# Designing a minibinder for an FeS cluster biogenesis domain-containing protein

How can a binder cover exposed hydrophobic side chains when acidic groups lie right beside them? Burying a greasy surface is favorable, but taking water away from a charge is costly unless a new partner replaces it. This site, on an FeS cluster biogenesis domain-containing protein from Pseudomonadota, poses that problem for an 80-residue helical minibinder. All structures and binding outcomes here are computed predictions, not laboratory measurements.

Target sequence: MSETLTPAAEKIPALTEAAAARVRWIAEKQGKPAILRLAVEGGGCSGFQYKFELADAPEDDDLQSETEGVALVVDPVSLELVEGSTVDFVESLGGAAFQVTNPQAAAGCGCGSSFGI

Starting binder: PLSPKIMAGLRGLRDMFRDDLRAEGIDPDALQRVVDGLHDADTMSDVVRAFEPLFRAHGASKHLRIMILIEIRSIFRRNQ

Predicted complex (target, then binder):
């Protein structure tokens, strides 16, 4: 059995439970809905960067997934680069950050917030 | 319909990406024809969809395609 998660390449990125919990905590502290936006921007050492922000609402064209009542929204342009990704929240000695595990990403630079394809 | 500011930004894409398009064997005027044909587009998603045949027909690299799409998104963001 060698099937991927879906036959179509339209897999919407998803938050892990740890990431969803972190988003919920941040949203409560700011008095905002528990909606995290993942966007891809140009730039960085490998050509593209992940950007995260709380959104007040999904935009009309957003793709959305939900984990533990917390939404992850992605615009259609960003979706091209992040299909099949998982968004986690990781704490380490270097700090705490959202991490994207992206099947499309080439070996990135060491910063973790940028990637190439 | 797209606002005049968004259309003006989109009409600049040919010149902005001229060298990148030529490097991949893509006629920059083919991009301009996509922009000139945006009659029923209302959203960024509509514009992105209109560009897909251009990228597919010419075998545009994923890197080039995404650079163009990111600029389209920037045009929408700058002009609401």

Each round makes one substitution in the binder and is judged against the best design so far.

1. What does K62F do in helix 4, where the lysine hydrogen-bonds to target Q104 and the E80 backbone and touches I117? Computed binding holds about level, so lysine stays. The phenylalanine lies against target F48, L81, Q104 and A105, suggesting that added packing roughly repays the lost hydrogen bonds.

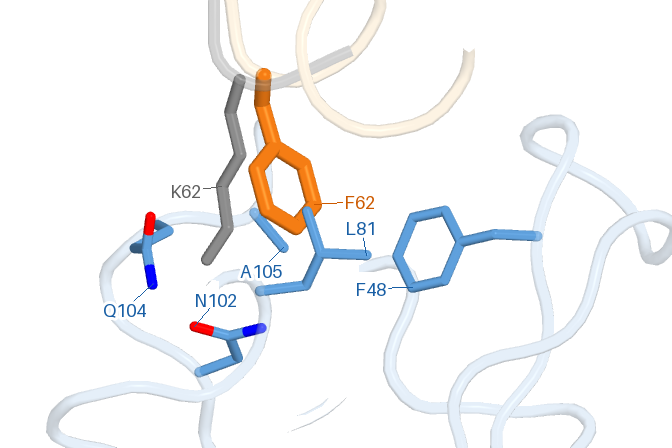
K62F near target F48, L81 and Q104, with the old side chain gray, the new one orange and target residues blue. In every panel, a dashed line is a polar contact in that particular model; the description keeps to bonds found in a majority of the models.

2. Binder R73, in helix 4, forms salt bridges with target E41 and D75, hydrogen-bonds to S78 and the V40 backbone, and touches V77. How does R73N fare? Computed binding goes down sharply. No reliable pose emerges, probably because a short, neutral amide cannot span this network or balance its charges.

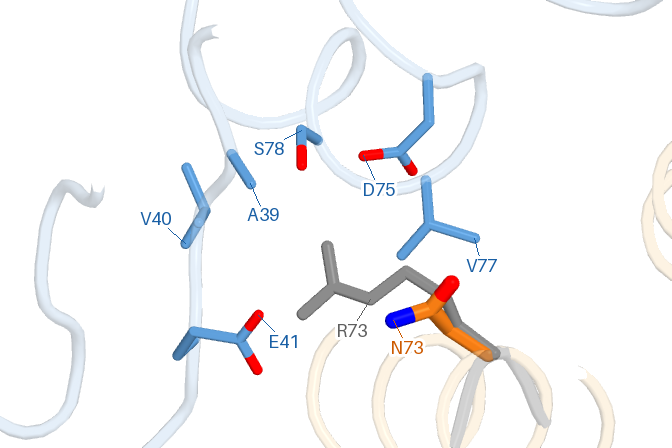
R73N overlaid on the earlier pose, near target V40, E41, D75 and S78.

3. In helix 3, binder S45 touches target D61 and hydrogen-bonds to it through its own backbone. What follows from S45R? There is little change in computed binding, and serine stays. Arginine pairs with target E10 and touches P76, but an exposed salt bridge may gain little over contact with water.

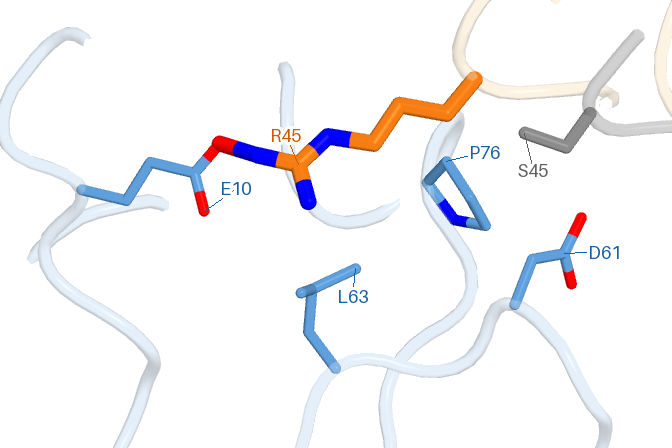
S45R with target E10, D61, L63 and P76.

4. What if R73Y puts tyrosine where arginine bridges target E41 and D75? The result is a large fall in computed binding, with no dependable placement of the binder. Tyrosine can hydrogen-bond but, like asparagine, is neutral, which points to a need for arginine's charge and multiple donors.

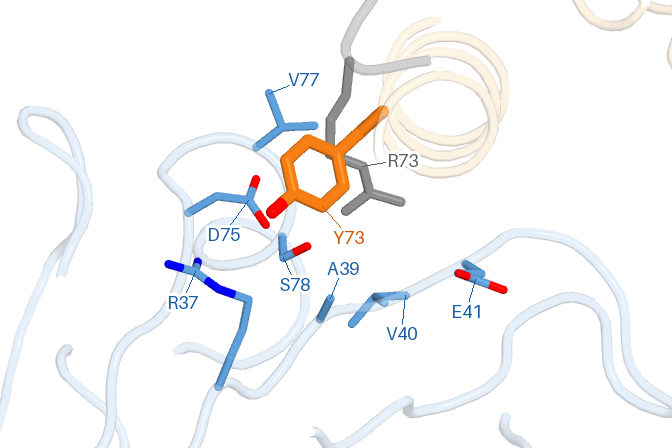
R73Y among target V40, E41, D75, V77 and S78.

5. Binder I70, in helix 4, rests against target F48. What is the effect of I70R? Computed binding drops steeply, and the pose becomes uncertain. A likely cause is the cost of placing a charge where a compact hydrophobic group covered the target's ring.

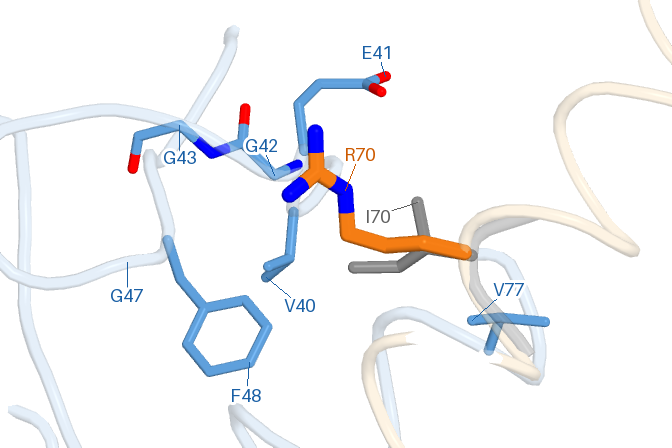
I70R overlaid on the earlier pose, near target E41, G42 and F48.

6. How does K62Y compare with the lysine that contacts target E80, Q104 and I117? Computed binding goes up, and Y62 is carried forward. Its ring meets target L81, Q104 and A105, and it hydrogen-bonds to N102 and the L81 backbone. Since phenylalanine brings no gain, the hydroxyl probably makes the difference. Elsewhere, binder V48 gains contact with target V77 and E80, while binder R77 loses its salt bridge to target E41.

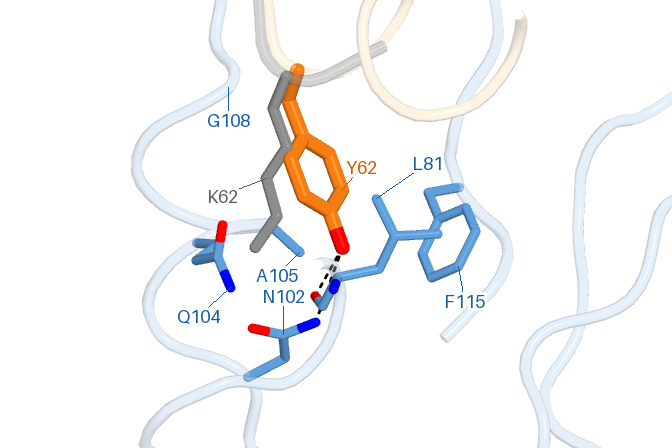
K62Y near target L81, N102, Q104 and A105, with the old binder overlaid on the new pose.

7. Binder L69, in helix 4, now touches target E80 and L81. What does L69F bring? Computed binding goes down. Phenylalanine keeps both contacts and adds target V77, so the contacts do not explain the loss. The rigid ring may simply fit less comfortably.

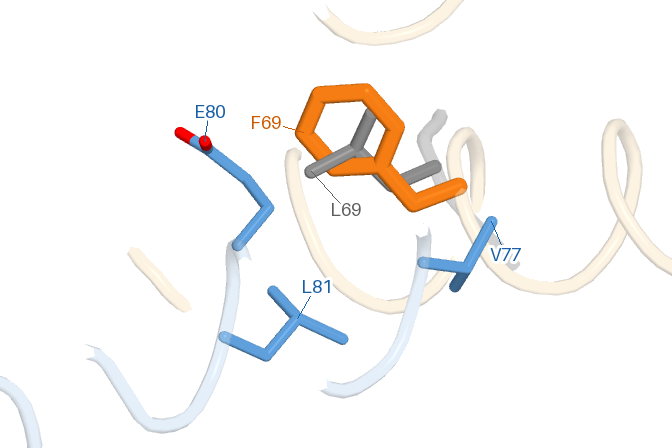
L69F beside target V77, E80 and L81.

8. What happens when Y62N replaces the tyrosine bonded to target N102 and the L81 backbone? Computed binding falls a long way. Asparagine touches only target I117. Although polar, it seems too short to make tyrosine's hydrogen bonds, and it has no ring to lay against target L81.

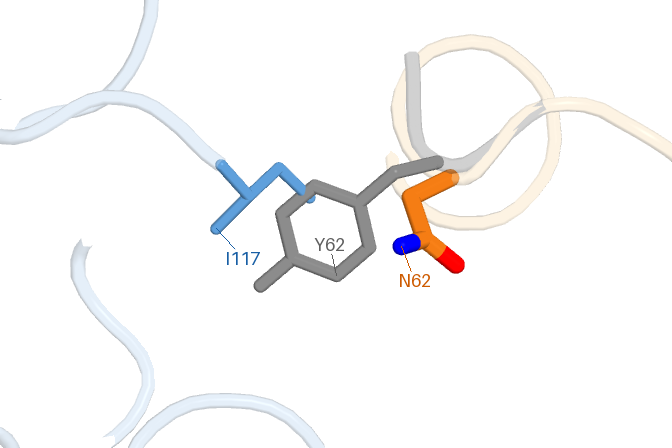
Y62N beside target I117.

9. And Y62W, which exchanges the ring lying against target L81, Q104 and A105 for a larger one? This lowers computed binding. Tryptophan still meets target L81 and Q104 but makes neither of tyrosine's hydrogen bonds, and binder R65 loses its bond to target Q104. The retained packing may explain why it costs less than asparagine.

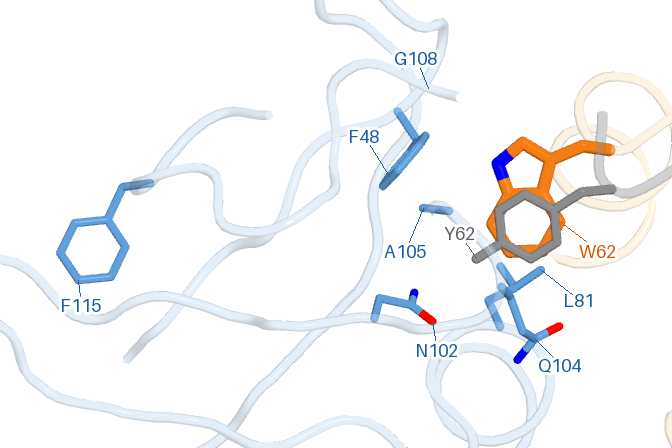
Y62W among target F48, L81, N102 and Q104.

10. Binder S45 now sits against target P76. Where does S45N lead? Computed binding goes down markedly. Asparagine keeps that contact, but binder V48 parts from target V77 and E80, and binder Y62 loses its bond to the target L81 backbone. The substitution may shift how both helices sit.

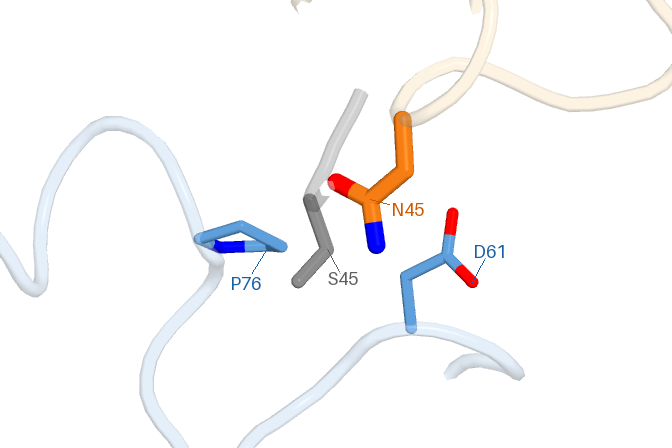
S45N with target D61 and P76.

11. What about S45F at that same contact with target P76? Computed binding declines. The ring touches target L63 as well as P76, and binder Y62 gains contact with target F48. These added contacts leave the decline unexplained.

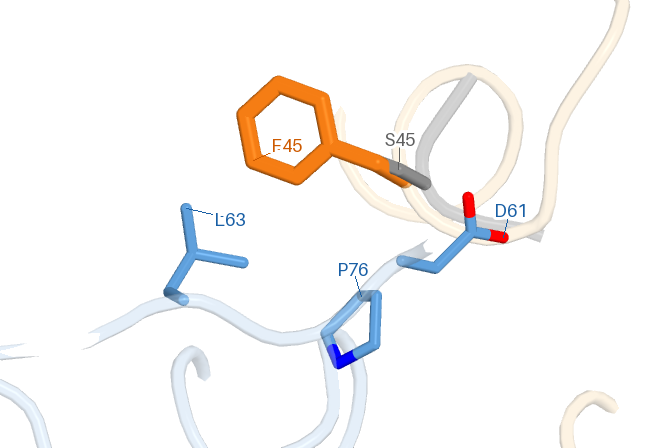
S45F with target D61, L63 and P76.

12. Binder A30, in helix 2, has no lasting contact with the target. What does A30D change? Computed binding is essentially unmoved, and alanine stays. Aspartate finds no steady partner either, presumably because this position lies outside the interface.

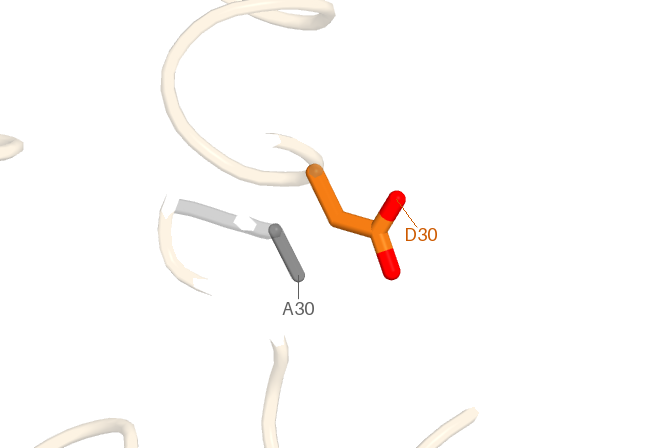
A30D, with no target residue near enough to draw.

13. Binder R65, in helix 4, forms a salt bridge with target E80 and a hydrogen bond with Q104. How does R65Y perform? Down goes computed binding, by a wide margin. Tyrosine only grazes target E80, binder M44 and V48 leave target V77, and binder Y62 loses its bond to the target L81 backbone. Arginine's polar contacts may help hold these neighbors in place.

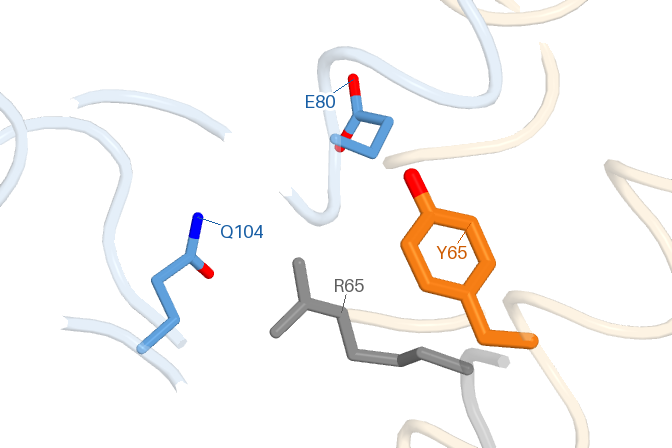
R65Y beside target E80 and Q104.

14. What comes of S45W, replacing the serine next to target P76? Computed binding suffers a large drop, and no trustworthy pose results. Tryptophan may crowd this edge. Size alone is an incomplete explanation, however, since asparagine fares worse than phenylalanine and arginine is tolerated in the starting binder.

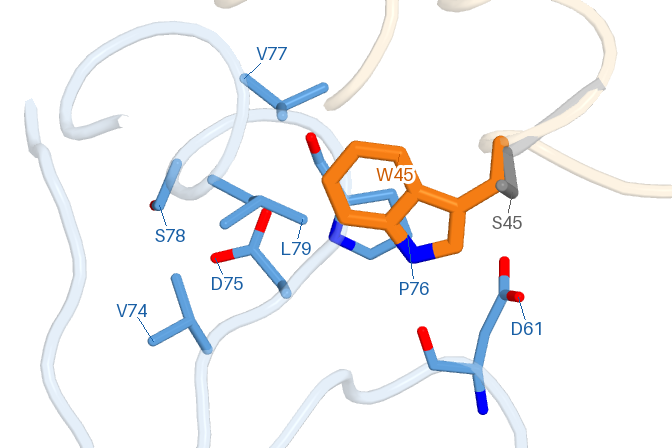
S45W overlaid on the earlier pose, near target D61, D75, P76 and V77.

15. Y62M puts a flexible chain where tyrosine contacts target L81, N102, Q104 and A105. With what effect? Computed binding goes far down. Methionine touches only target I117, and binder R65 loses its bond to target Q104. Hydrophobic character alone appears unable to replace the ring and hydroxyl.

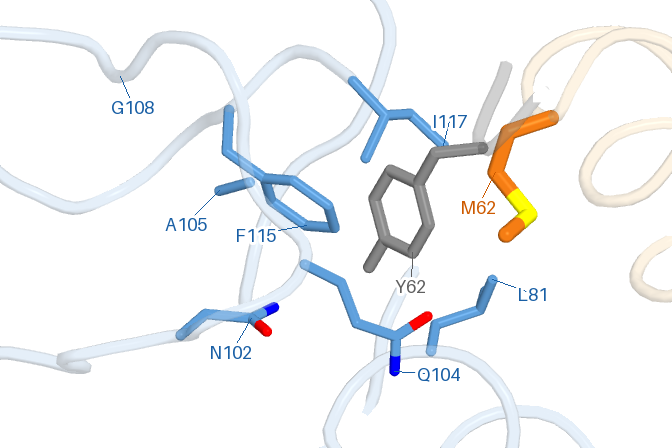
Y62M among target L81, N102, Q104 and I117.

16. How does the binder respond to R65S, at the arginine that reaches target E80 and Q104? Computed binding plunges, leaving no reliable pose. Serine is probably too short to reach either partner. Together with the tyrosine result, this suggests a need for a long, flexible hydrogen-bond donor.

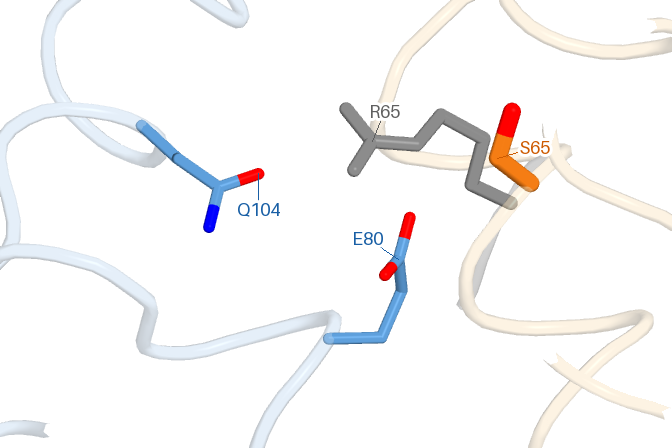
R65S overlaid on the earlier pose, near target E80 and Q104.

17. Binder I66, in helix 4, lies against target F48 and L81. What does I66A do? Computed binding goes up greatly, and A66 joins Y62 in the best design so far. Alanine keeps both contacts, while binder V48 gains target P76 and binder L69 regains target V77. The smaller side chain plausibly lets the helices settle closer. The gain comes even though binder R65 loses its salt bridge to target E80 and binder Y62 leaves target A105.

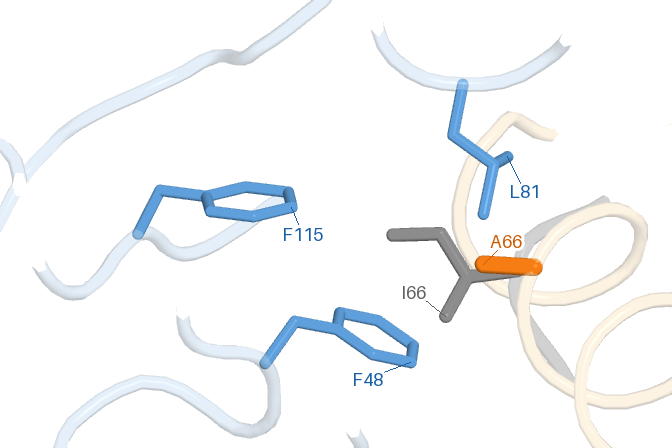
I66A with target F48, L81 and F115.

18. Binder Y62 now touches target L81, Q104, F115 and I117 and keeps its hydrogen bonds. How does Y62L fare here? The loss in computed binding is large, so tyrosine stays. Leucine reaches only target I117, and binder R65 trades its bond to target Q104 for the E80 salt bridge. Like methionine, leucine probably lacks both the shape and the polar tip for this spot.

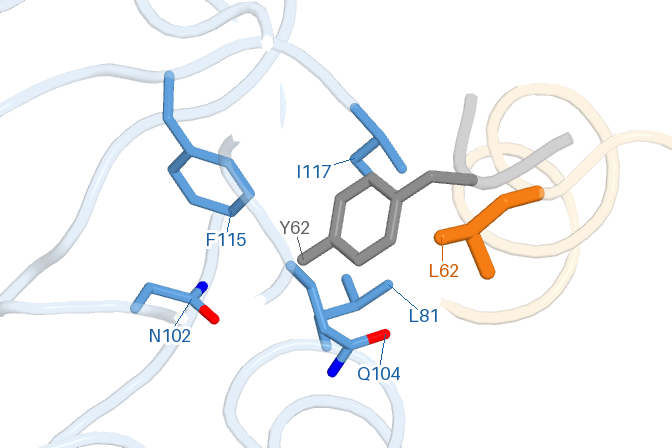
Y62L among target L81, N102, Q104, F115 and I117.

The best design overall is K62Y+I66A, with computed binding far above that of the start: PLSPKIMAGLRGLRDMFRDDLRAEGIDPDALQRVVDGLHDADTMSDVVRAFEPLFRAHGASYHLRAMILIEIRSIFRRNQ

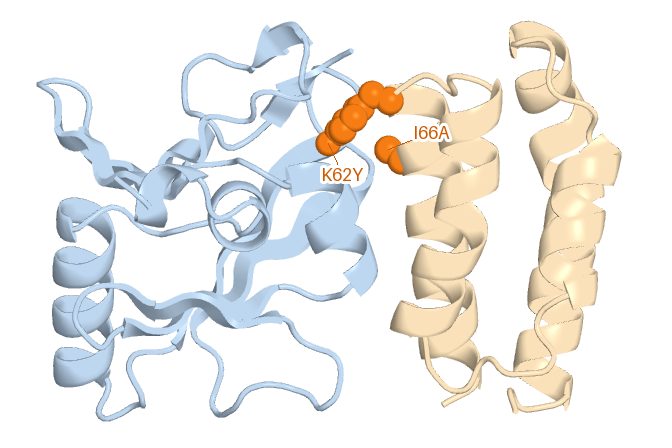
The final complex, with the target pale blue, the binder pale orange and the substituted side chains Y62 and A66 as orange spheres.

What does this target want from a binder? The predictions favor an interface carried by helix 4, with polar anchors on either side of a snug hydrophobic center. At one end, binder position 73 calls for arginine to engage target E41, D75, S78 and the V40 backbone. At the other, position 62 calls for tyrosine to cover target L81 and hydrogen-bond to its backbone and to N102. Arginine is also favored at binder position 65, where it bonds to target Q104. Between these anchors, small A66 and aliphatic L69 and I70 on the binder cover target F48, V77 and L81. Helix 3 adds M44, S45 and V48 around target P76 and V77, and nothing tried at position 45 beats serine.

The predictions disfavor replacing those anchors, putting arginine at binder position 70, enlarging 69 to phenylalanine, or placing asparagine or an aromatic ring at 45. Extra contacts do not guarantee higher computed binding, and at position 66 the smaller side chain is strongly preferred.